Scientist: The target is programmed cell death protein 6: MAYHTGSPYRGQPQQQPAPDQVERRLSLLNNNDYLLSVGTWTPFNPVTVRSIISMFDRENKGGVNFNEFAGVWKYITDWQNIFRTYDRDNSGFIDKNELKQALTGFGYRLSDQFYNTLIEKFDRQRKGQVAFDDFIQCCIVLQRLTDVFRRYDTDQDGWIQVSYEQYLSMVFNVV

The starting nanobody, numbered sequentially along its chain, is: DVQLVESGGGLVQPGGSLRLSCAASESIFGPFRYAWYRQGPGEQRELVAVIDSVDDTEYADSVKGRFTISRDNAKNMVYLLMSNLRPEDTAVYYCNRGPLGPWGQGTQVTVSS

The two are predicted to dock like this:
């Protein structure tokens, strides 16, 4: 019989971890200790983890509960599926051209030189490529900057005029 | 090549309601932020509402309390529920994912007696 294969250990609707296993996983995530990348055991970028936690932490309590954790896992899984589309050699990294393809597909229209800036800012490993966790951070930051820009670009021409105090307010919404 | 298809527009009297829909045809939907924009006759396109990946919302002052943006990640849909419509809400409404495009064909909303 050709149907004897192992099934996934997680994600099945009728399987629930024991209460202490759930609390341990939440504690690991909430303390920025650990979030495994598929295919590596490298710890996740702590800045990225905190960015994601803050997105799902509705009560601003410094961590996520069980229901919010399911949202975090789905969010990361969606980004993994996107990243794999562009990481064609399955190296765990995407280069400048692959990053350009990804962000262009997301709706960004940026110069080639700006992609050099993105690699410089987000490639923590200094390989000229971005790992999955740094890619997520790049996307989160770009989305935040875009939202702040949209609030001031009232005529949607891609240009804004802001006072010094407005500029400070924009930066503080992102940092 | 992402395609966003808007629908649900129509002719409605002042004070009426409509629900607009935006369907994403090709891509993973969940982690992105979506927005509704509108463009009236001879006017520039303006932002109406934004919804992020965790359902946090933001609205233009002109529509706060009357419009509600929502999303259904299982169906890859974004919605705009428009209530208490006014003639100044008459516009082509566009759904969008990118900061300045690409734009779909839009859906016409006309509010007149």
């Amino acid at each position: 019989m050709a149907y004897h294969t192992g099934s996934p250990y997680r994600g099945q609707p009728q399987q629930q971890p024991a209460p202490d296993q759930v609390e341990r996983r939440l504690s690991l995530l909430n303390n920025n200790d650990y979030l495994l990348s598929v295919g590596t055991w490298t710890p996740f970028n702590p800045v990225t983890v905190r960015s994601i936690i803050s997105m799902f932490d509705r009560e601003n309590k410094g961590g996520v509960n069980f229901n919010e954790f399911a949202g975090v896992w789905k969010y990361i899984t969606d980004w993994q599926n996107i990243f794999r589309t562009y990481d064609r050699d399955n190296s765990g990294f995407i280069d400048k051209n692959e990053l350009k393809q990804a962000l262009t597909g997301f709706g960004y229209r940026l110069s080639d030189q700006f992609y050099n800036t993105l690699i410089e800012k987000f490639d923590r490993q200094r390989k000229g490529q971005v790992a999955f966790d740094d890619f997520i951070q790049c996307c989160i930051v770009l989305q935040r900057l875009t939202d702040v820009f949209r609030r001031y670009d009232t005529d949607q021409d891609g240009w804004i005029q802001v006072s010094y105090e407005q500029y400070l307010s924009m930066v503080f919404n992102v940092v | 090549d992402v395609q966003l298809v808007e629908s649900g527009g129509g002719l409605v009297q002042p004070g009426g309601s409509l629900r607009l829909s935006c369907a994403a045809s090709e891509s993973i939907f969940g982690p992105f932020r979506y927005a509704w924009y509108r463009q009236g006759p001879g006017e520039q396109r303006e932002l109406v509402a934004v919804i992020d990946s965790v359902d946090d919302t933001e609205y233009a002052d002109s529509v706060k309390g009357r419009f509600t943006i929502s999303r259904d990640n299982a169906k890859n849909m974004v919605y705009l529920l428009m209530s208490n419509l006014r003639p100044e809400d008459t516009a082509v409404y566009y759904c969008n994912r990118g900061p300045l495009g690409p734009w779909g064909q839009g859906t016409q909303v006309t509010v007149s007696s």

Colleague: All structures and outcomes here are computed, with no experimental confirmation.

Scientist: Is the effect on affinity positive, negative or null if we swap binder isoleucine 28 to asparagine and arginine 33 to serine?

Colleague: Positive, by prediction, so this becomes the baseline. Ser33 trades a salt bridge with target Asp147 for a hydrogen bond, and its backbone bonds to target Gln143. Asn28 keeps target Ile82 but loses Asp78 and Asn81. Binder Leu47 and Trp103 also gain contacts. The smaller serine may let the nanobody settle closer, though neither swap is isolated.

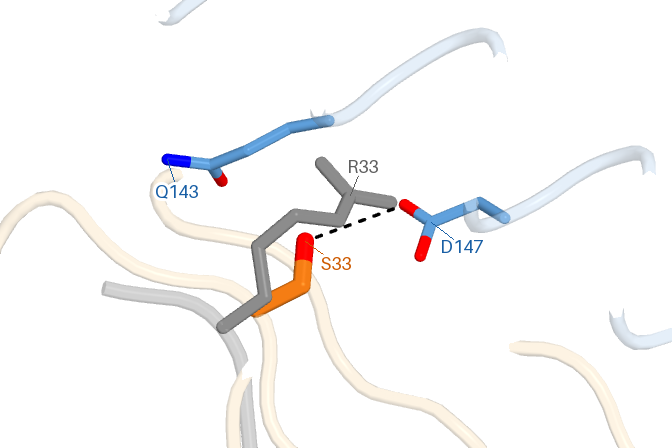
Arginine 33 to serine, old side chain gray and new orange, with target Gln143 and Asp147 in blue. Here and below, any dashes link polar atoms that lie close in one sampled model; the text goes by what most predictions agree on, which may be fewer bonds.

Scientist: How do aspartate 56 to glutamate and glycine 101 to threonine affect recognition of the target?

Colleague: Predicted recognition suffers, and the baseline stays. Glu56 preserves the salt bridge to target Arg58, and Thr101 rests against target Gly107, which glycine only grazes. These contacts don't explain the decline.

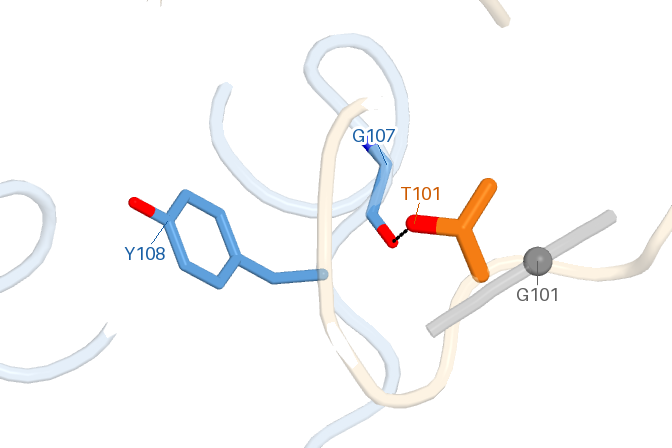
Glycine 101 to threonine beside target Gly107 and Tyr108.

Scientist: If we swap proline 31 to lysine and aspartate 55 to leucine, should the binder improve?

Colleague: No, expect a steep decline. The variant cannot be placed reliably on the target. In the baseline, Pro31 nestles against target Tyr75, Asp78, Trp79 and Ile82, while binder Asp55 has no stable contact. A charged lysine probably suits that largely hydrophobic patch poorly.

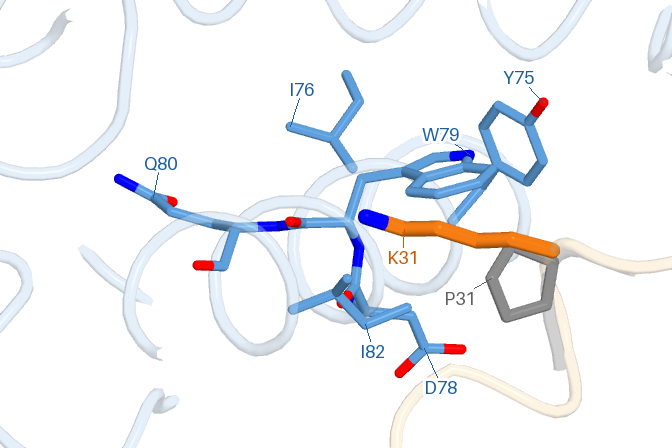
Proline 31 to lysine, overlaid on the baseline pose, near target Tyr75, Asp78, Trp79 and Ile82.

Scientist: Do proline 31 to leucine and phenylalanine 32 to tyrosine impair binding?

Colleague: Yes, predicted binding is badly impaired. Leu31 retains proline's contacts, but its CDR1 neighbour Tyr32 loses target Trp79 and Ile82, keeping only Phe106. Binder Tyr37 also loses its hydrogen bond to target Arg150. The added hydroxyl may be unwelcome among nonpolar side chains, though leucine could share the blame.

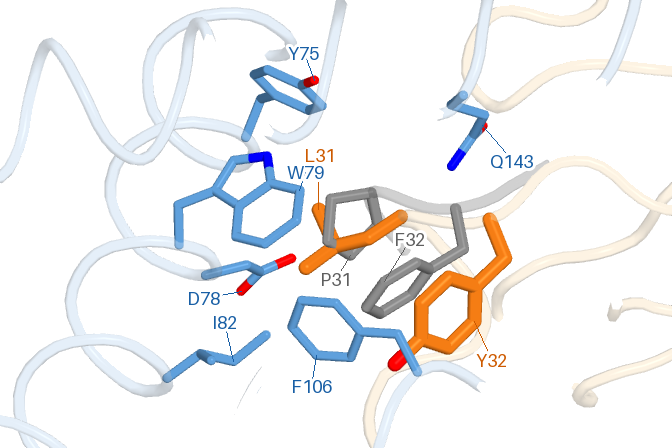
Proline 31 to leucine and phenylalanine 32 to tyrosine, with target Tyr75, Trp79, Ile82 and Phe106.

Scientist: Do glycine 30 to asparagine and phenylalanine 32 to proline reduce binding?

Colleague: Yes, modelled binding drops sharply, and no dependable arrangement emerges. Gly30 only brushes target Asp78, whereas Phe32 sits against target Trp79, Ile82 and Phe106. Removing that ring while restricting the backbone plausibly spoils the fit of CDR1.

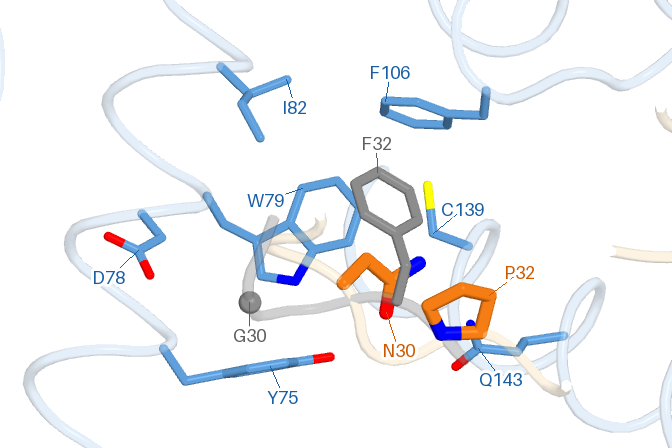
Glycine 30 to asparagine and phenylalanine 32 to proline, with target Asp78, Trp79, Ile82 and Phe106.

Scientist: Which way does affinity move with phenylalanine 32 to threonine and serine 53 to phenylalanine?

Colleague: Predicted affinity falls. Thr32 holds only target Trp79. In CDR2, Phe53 presses against target Met55, Tyr75 and Gln143, where serine makes little contact, but that apparently cannot replace the lost CDR1 packing.

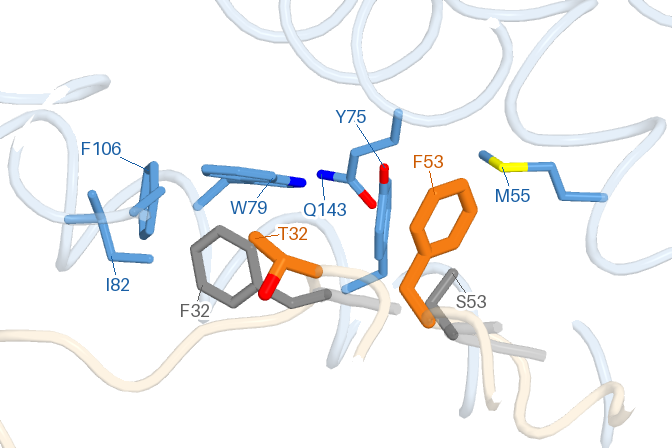
Phenylalanine 32 to threonine and serine 53 to phenylalanine, with target Met55, Tyr75, Trp79 and Phe106.

Scientist: Can you help me understand what aspartate 56 to glutamate and proline 99 to phenylalanine do to recognition?

Colleague: Predicted recognition improves, and both swaps enter the baseline. In CDR3, Phe99 keeps proline's contacts with target Tyr108 and Thr146 and adds Phe149, Arg150, Asp153 and Gln156. Its backbone, freed from the proline ring, hydrogen-bonds to those of target Gly107 and Arg109. Glu56 loses the salt bridge to target Arg58, so the phenylalanine seems the likelier cause.

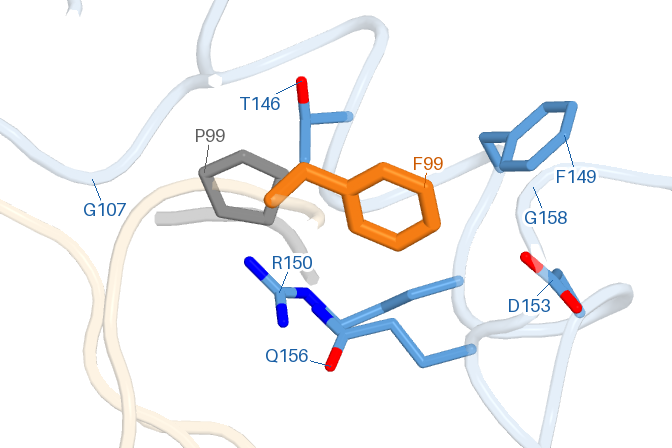
Proline 99 to phenylalanine among target Thr146, Phe149, Arg150, Asp153 and Gln156.

Scientist: Should we expect improvement from asparagine 28 to phenylalanine and phenylalanine 99 to alanine?

Colleague: No, expect a decline. Phe28 reaches beyond target Ile82 to Thr85 and Tyr86, but Ala99 merely skims target Arg150 and Gln156. A methyl group probably leaves too much of the ring's space empty.

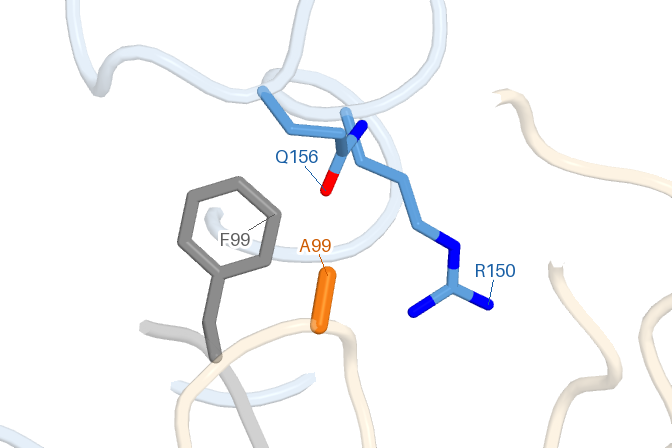
Phenylalanine 99 to alanine near target Arg150 and Gln156, with the baseline overlaid on the new pose.

Scientist: Is binding impaired by asparagine 28 to leucine and phenylalanine 99 to glycine?

Colleague: Yes, severely, in the prediction. Leu28 hardly reaches target Ile82, and Gly99 retains just a glancing contact with target Arg150. Binder Ala35, Tyr37 and Leu47 lose interactions with that arginine too, suggesting the ring supports the surrounding interface.

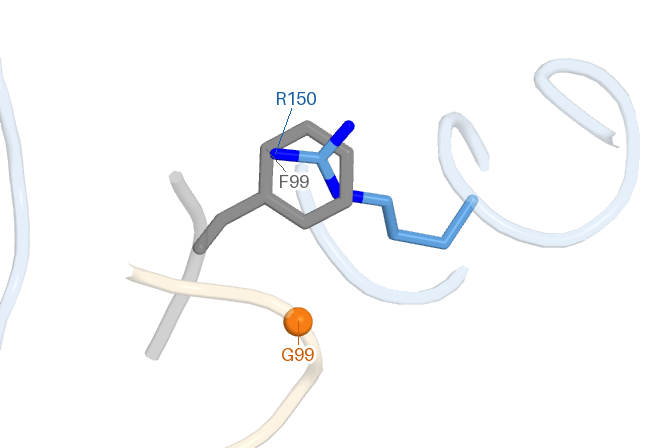
Phenylalanine 99 to glycine near target Arg150, with the baseline overlaid on the new pose.

Scientist: Is binding reduced by serine 33 to arginine and glycine 98 to proline?

Colleague: Yes, a large reduction is predicted. Arg33 restores the salt bridge to target Asp147, but Pro98 loses glycine's backbone hydrogen bond to target Arg150, and binder Ala35 and Leu47 lose that arginine as well. Proline may distort CDR3, and the bulk at 33 may add to the cost.

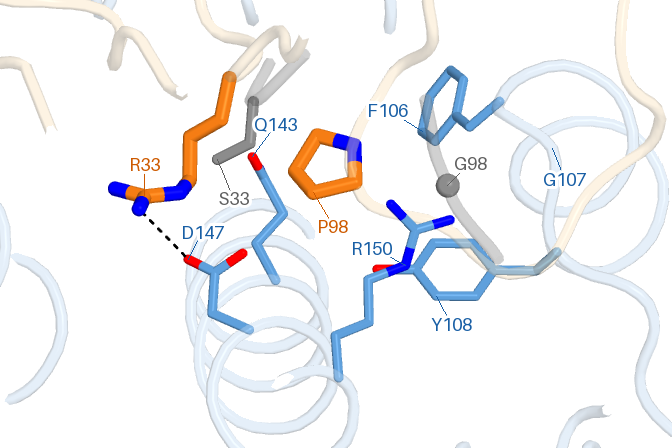
Serine 33 to arginine and glycine 98 to proline, with target Gln143, Asp147 and Arg150.

Scientist: Are glutamate 56 to tyrosine and glycine 101 to aspartate positive, negative or null for affinity?

Colleague: Negative, as modelled. Tyr56 gives up a faint contact with target Arg58. Asp101 lies against target Gly107 but lacks glycine's backbone hydrogen bond to it. Since the threonine variant also declines, this part of CDR3 may prefer no side chain.

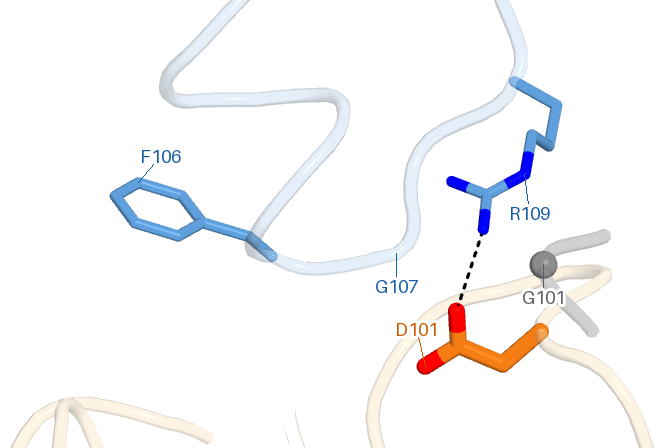
Glycine 101 to aspartate beside target Phe106, Gly107 and Arg109.

Scientist: What happens to recognition with glutamate 56 to asparagine and proline 102 to serine?

Colleague: It is predicted to improve, making this the baseline. Asn56, like glutamate, scarcely meets target Arg58, and Ser102 loses proline's contact with target Arg109. Neither explains the gain directly. A looser CDR3 may help, since binder Asn96 now hydrogen-bonds to target Gln156 and binder Tyr37 leans on target Arg150.

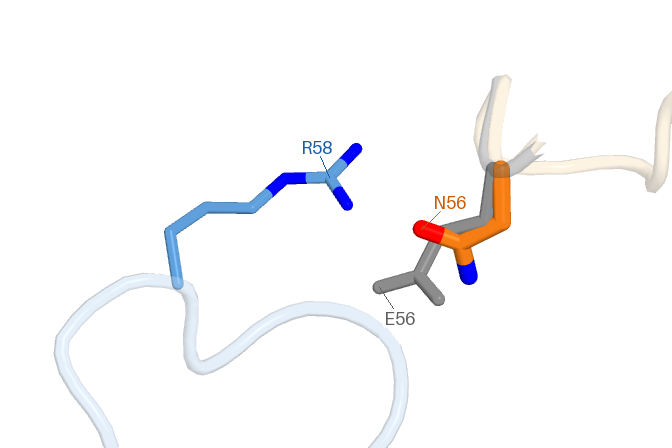
Glutamate 56 to asparagine beside target Arg58.

Scientist: Would serine 33 to tyrosine and phenylalanine 99 to glycine improve the binder?

Colleague: No, a decline is expected. Tyr33 lies against target Gln143 and Asp147 but forfeits serine's hydrogen bond to the latter. Gly99 again sheds the ring's packing and the backbone bonds, probably the larger loss.

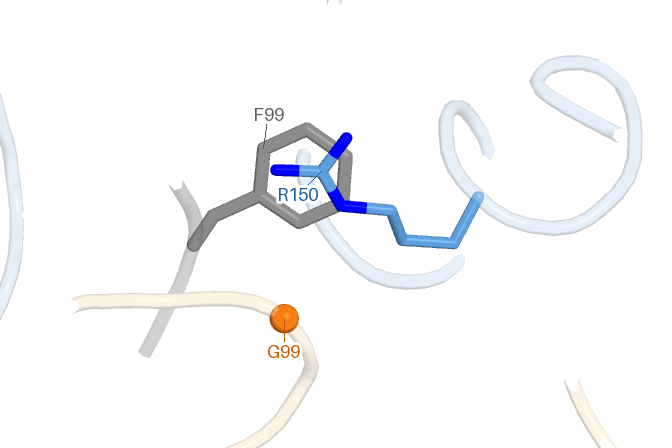
Phenylalanine 99 to glycine beside target Arg150, with the baseline superimposed on the variant's pose.

Scientist: Do valine 54 to leucine and leucine 100 to threonine impair binding?

Colleague: Yes, computed binding weakens. Leu54 keeps valine's contacts with target Met55, Phe56 and Arg58. Thr100 loses leucine's packing against target Gln156 and Gly158 and its backbone bond to that glutamine, so the shorter, polar residue is the likelier culprit.

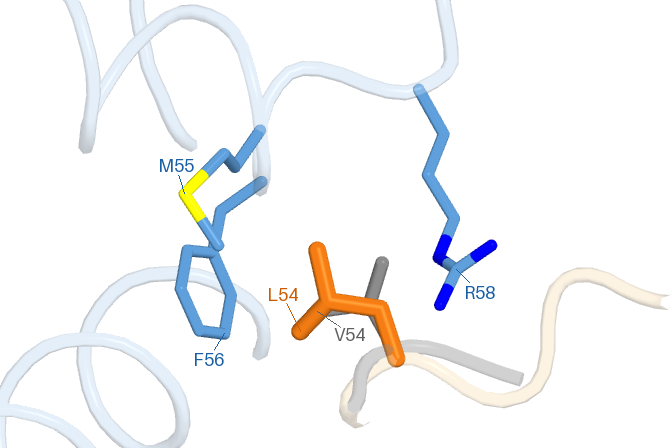
Valine 54 to leucine with target Met55, Phe56 and Arg58.

Scientist: Do phenylalanine 32 to valine and asparagine 96 to arginine reduce binding?

Colleague: Yes, predicted binding falls, and the nanobody shifts. Val32 touches target Phe106 and Gln143 but leaves Trp79 and Ile82. Arg96 loses the hydrogen bond to target Gln156, and binder Ser33 loses its bonds too. Valine may be too small for its site and arginine too long.

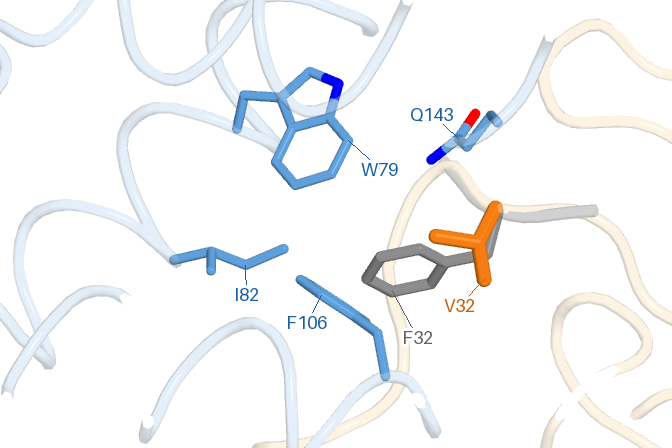
Phenylalanine 32 to valine with target Trp79, Ile82, Phe106 and Gln143.

Scientist: Which design is best overall?

Colleague: The baseline carrying Asn28, Ser33, Asn56, Phe99 and Ser102, predicted to bind far better than the start, with a confidently modelled interface: DVQLVESGGGLVQPGGSLRLSCAASESNFGPFSYAWYRQGPGEQRELVAVIDSVDNTEYADSVKGRFTISRDNAKNMVYLLMSNLRPEDTAVYYCNRGFLGSWGQGTQVTVSS

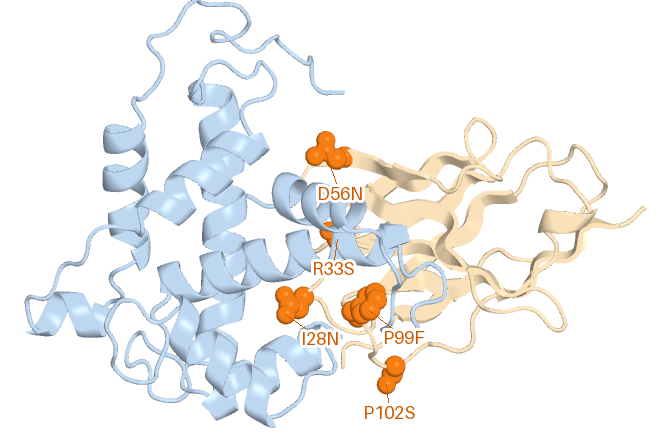
The final complex, target pale blue and binder pale orange, with side chains changed from the start as orange spheres.

Scientist: What does this target want from a binder?

Colleague: The predictions favor phenylalanine at binder position 32, against target Trp79, Ile82 and Phe106, and at 99, against target Tyr108, Phe149 and Arg150. Around these they favor compact Pro31, small polar Ser33, hydrophobic Leu100, and glycines at 98 and 101 for backbone hydrogen bonds. Binder Tyr37 and Asn96 supply polar partners for target Gln156, while salt bridges from binder positions 33 and 56 appear dispensable.

Because the swaps come in pairs, these preferences are inferences. Still, the predictions argue against shrinking either phenylalanine, adding a hydroxyl at 32, placing a charge at 31 or putting proline at 98. Extra aromatic packing at 28 or 53 does not appear to make up for a missing anchor.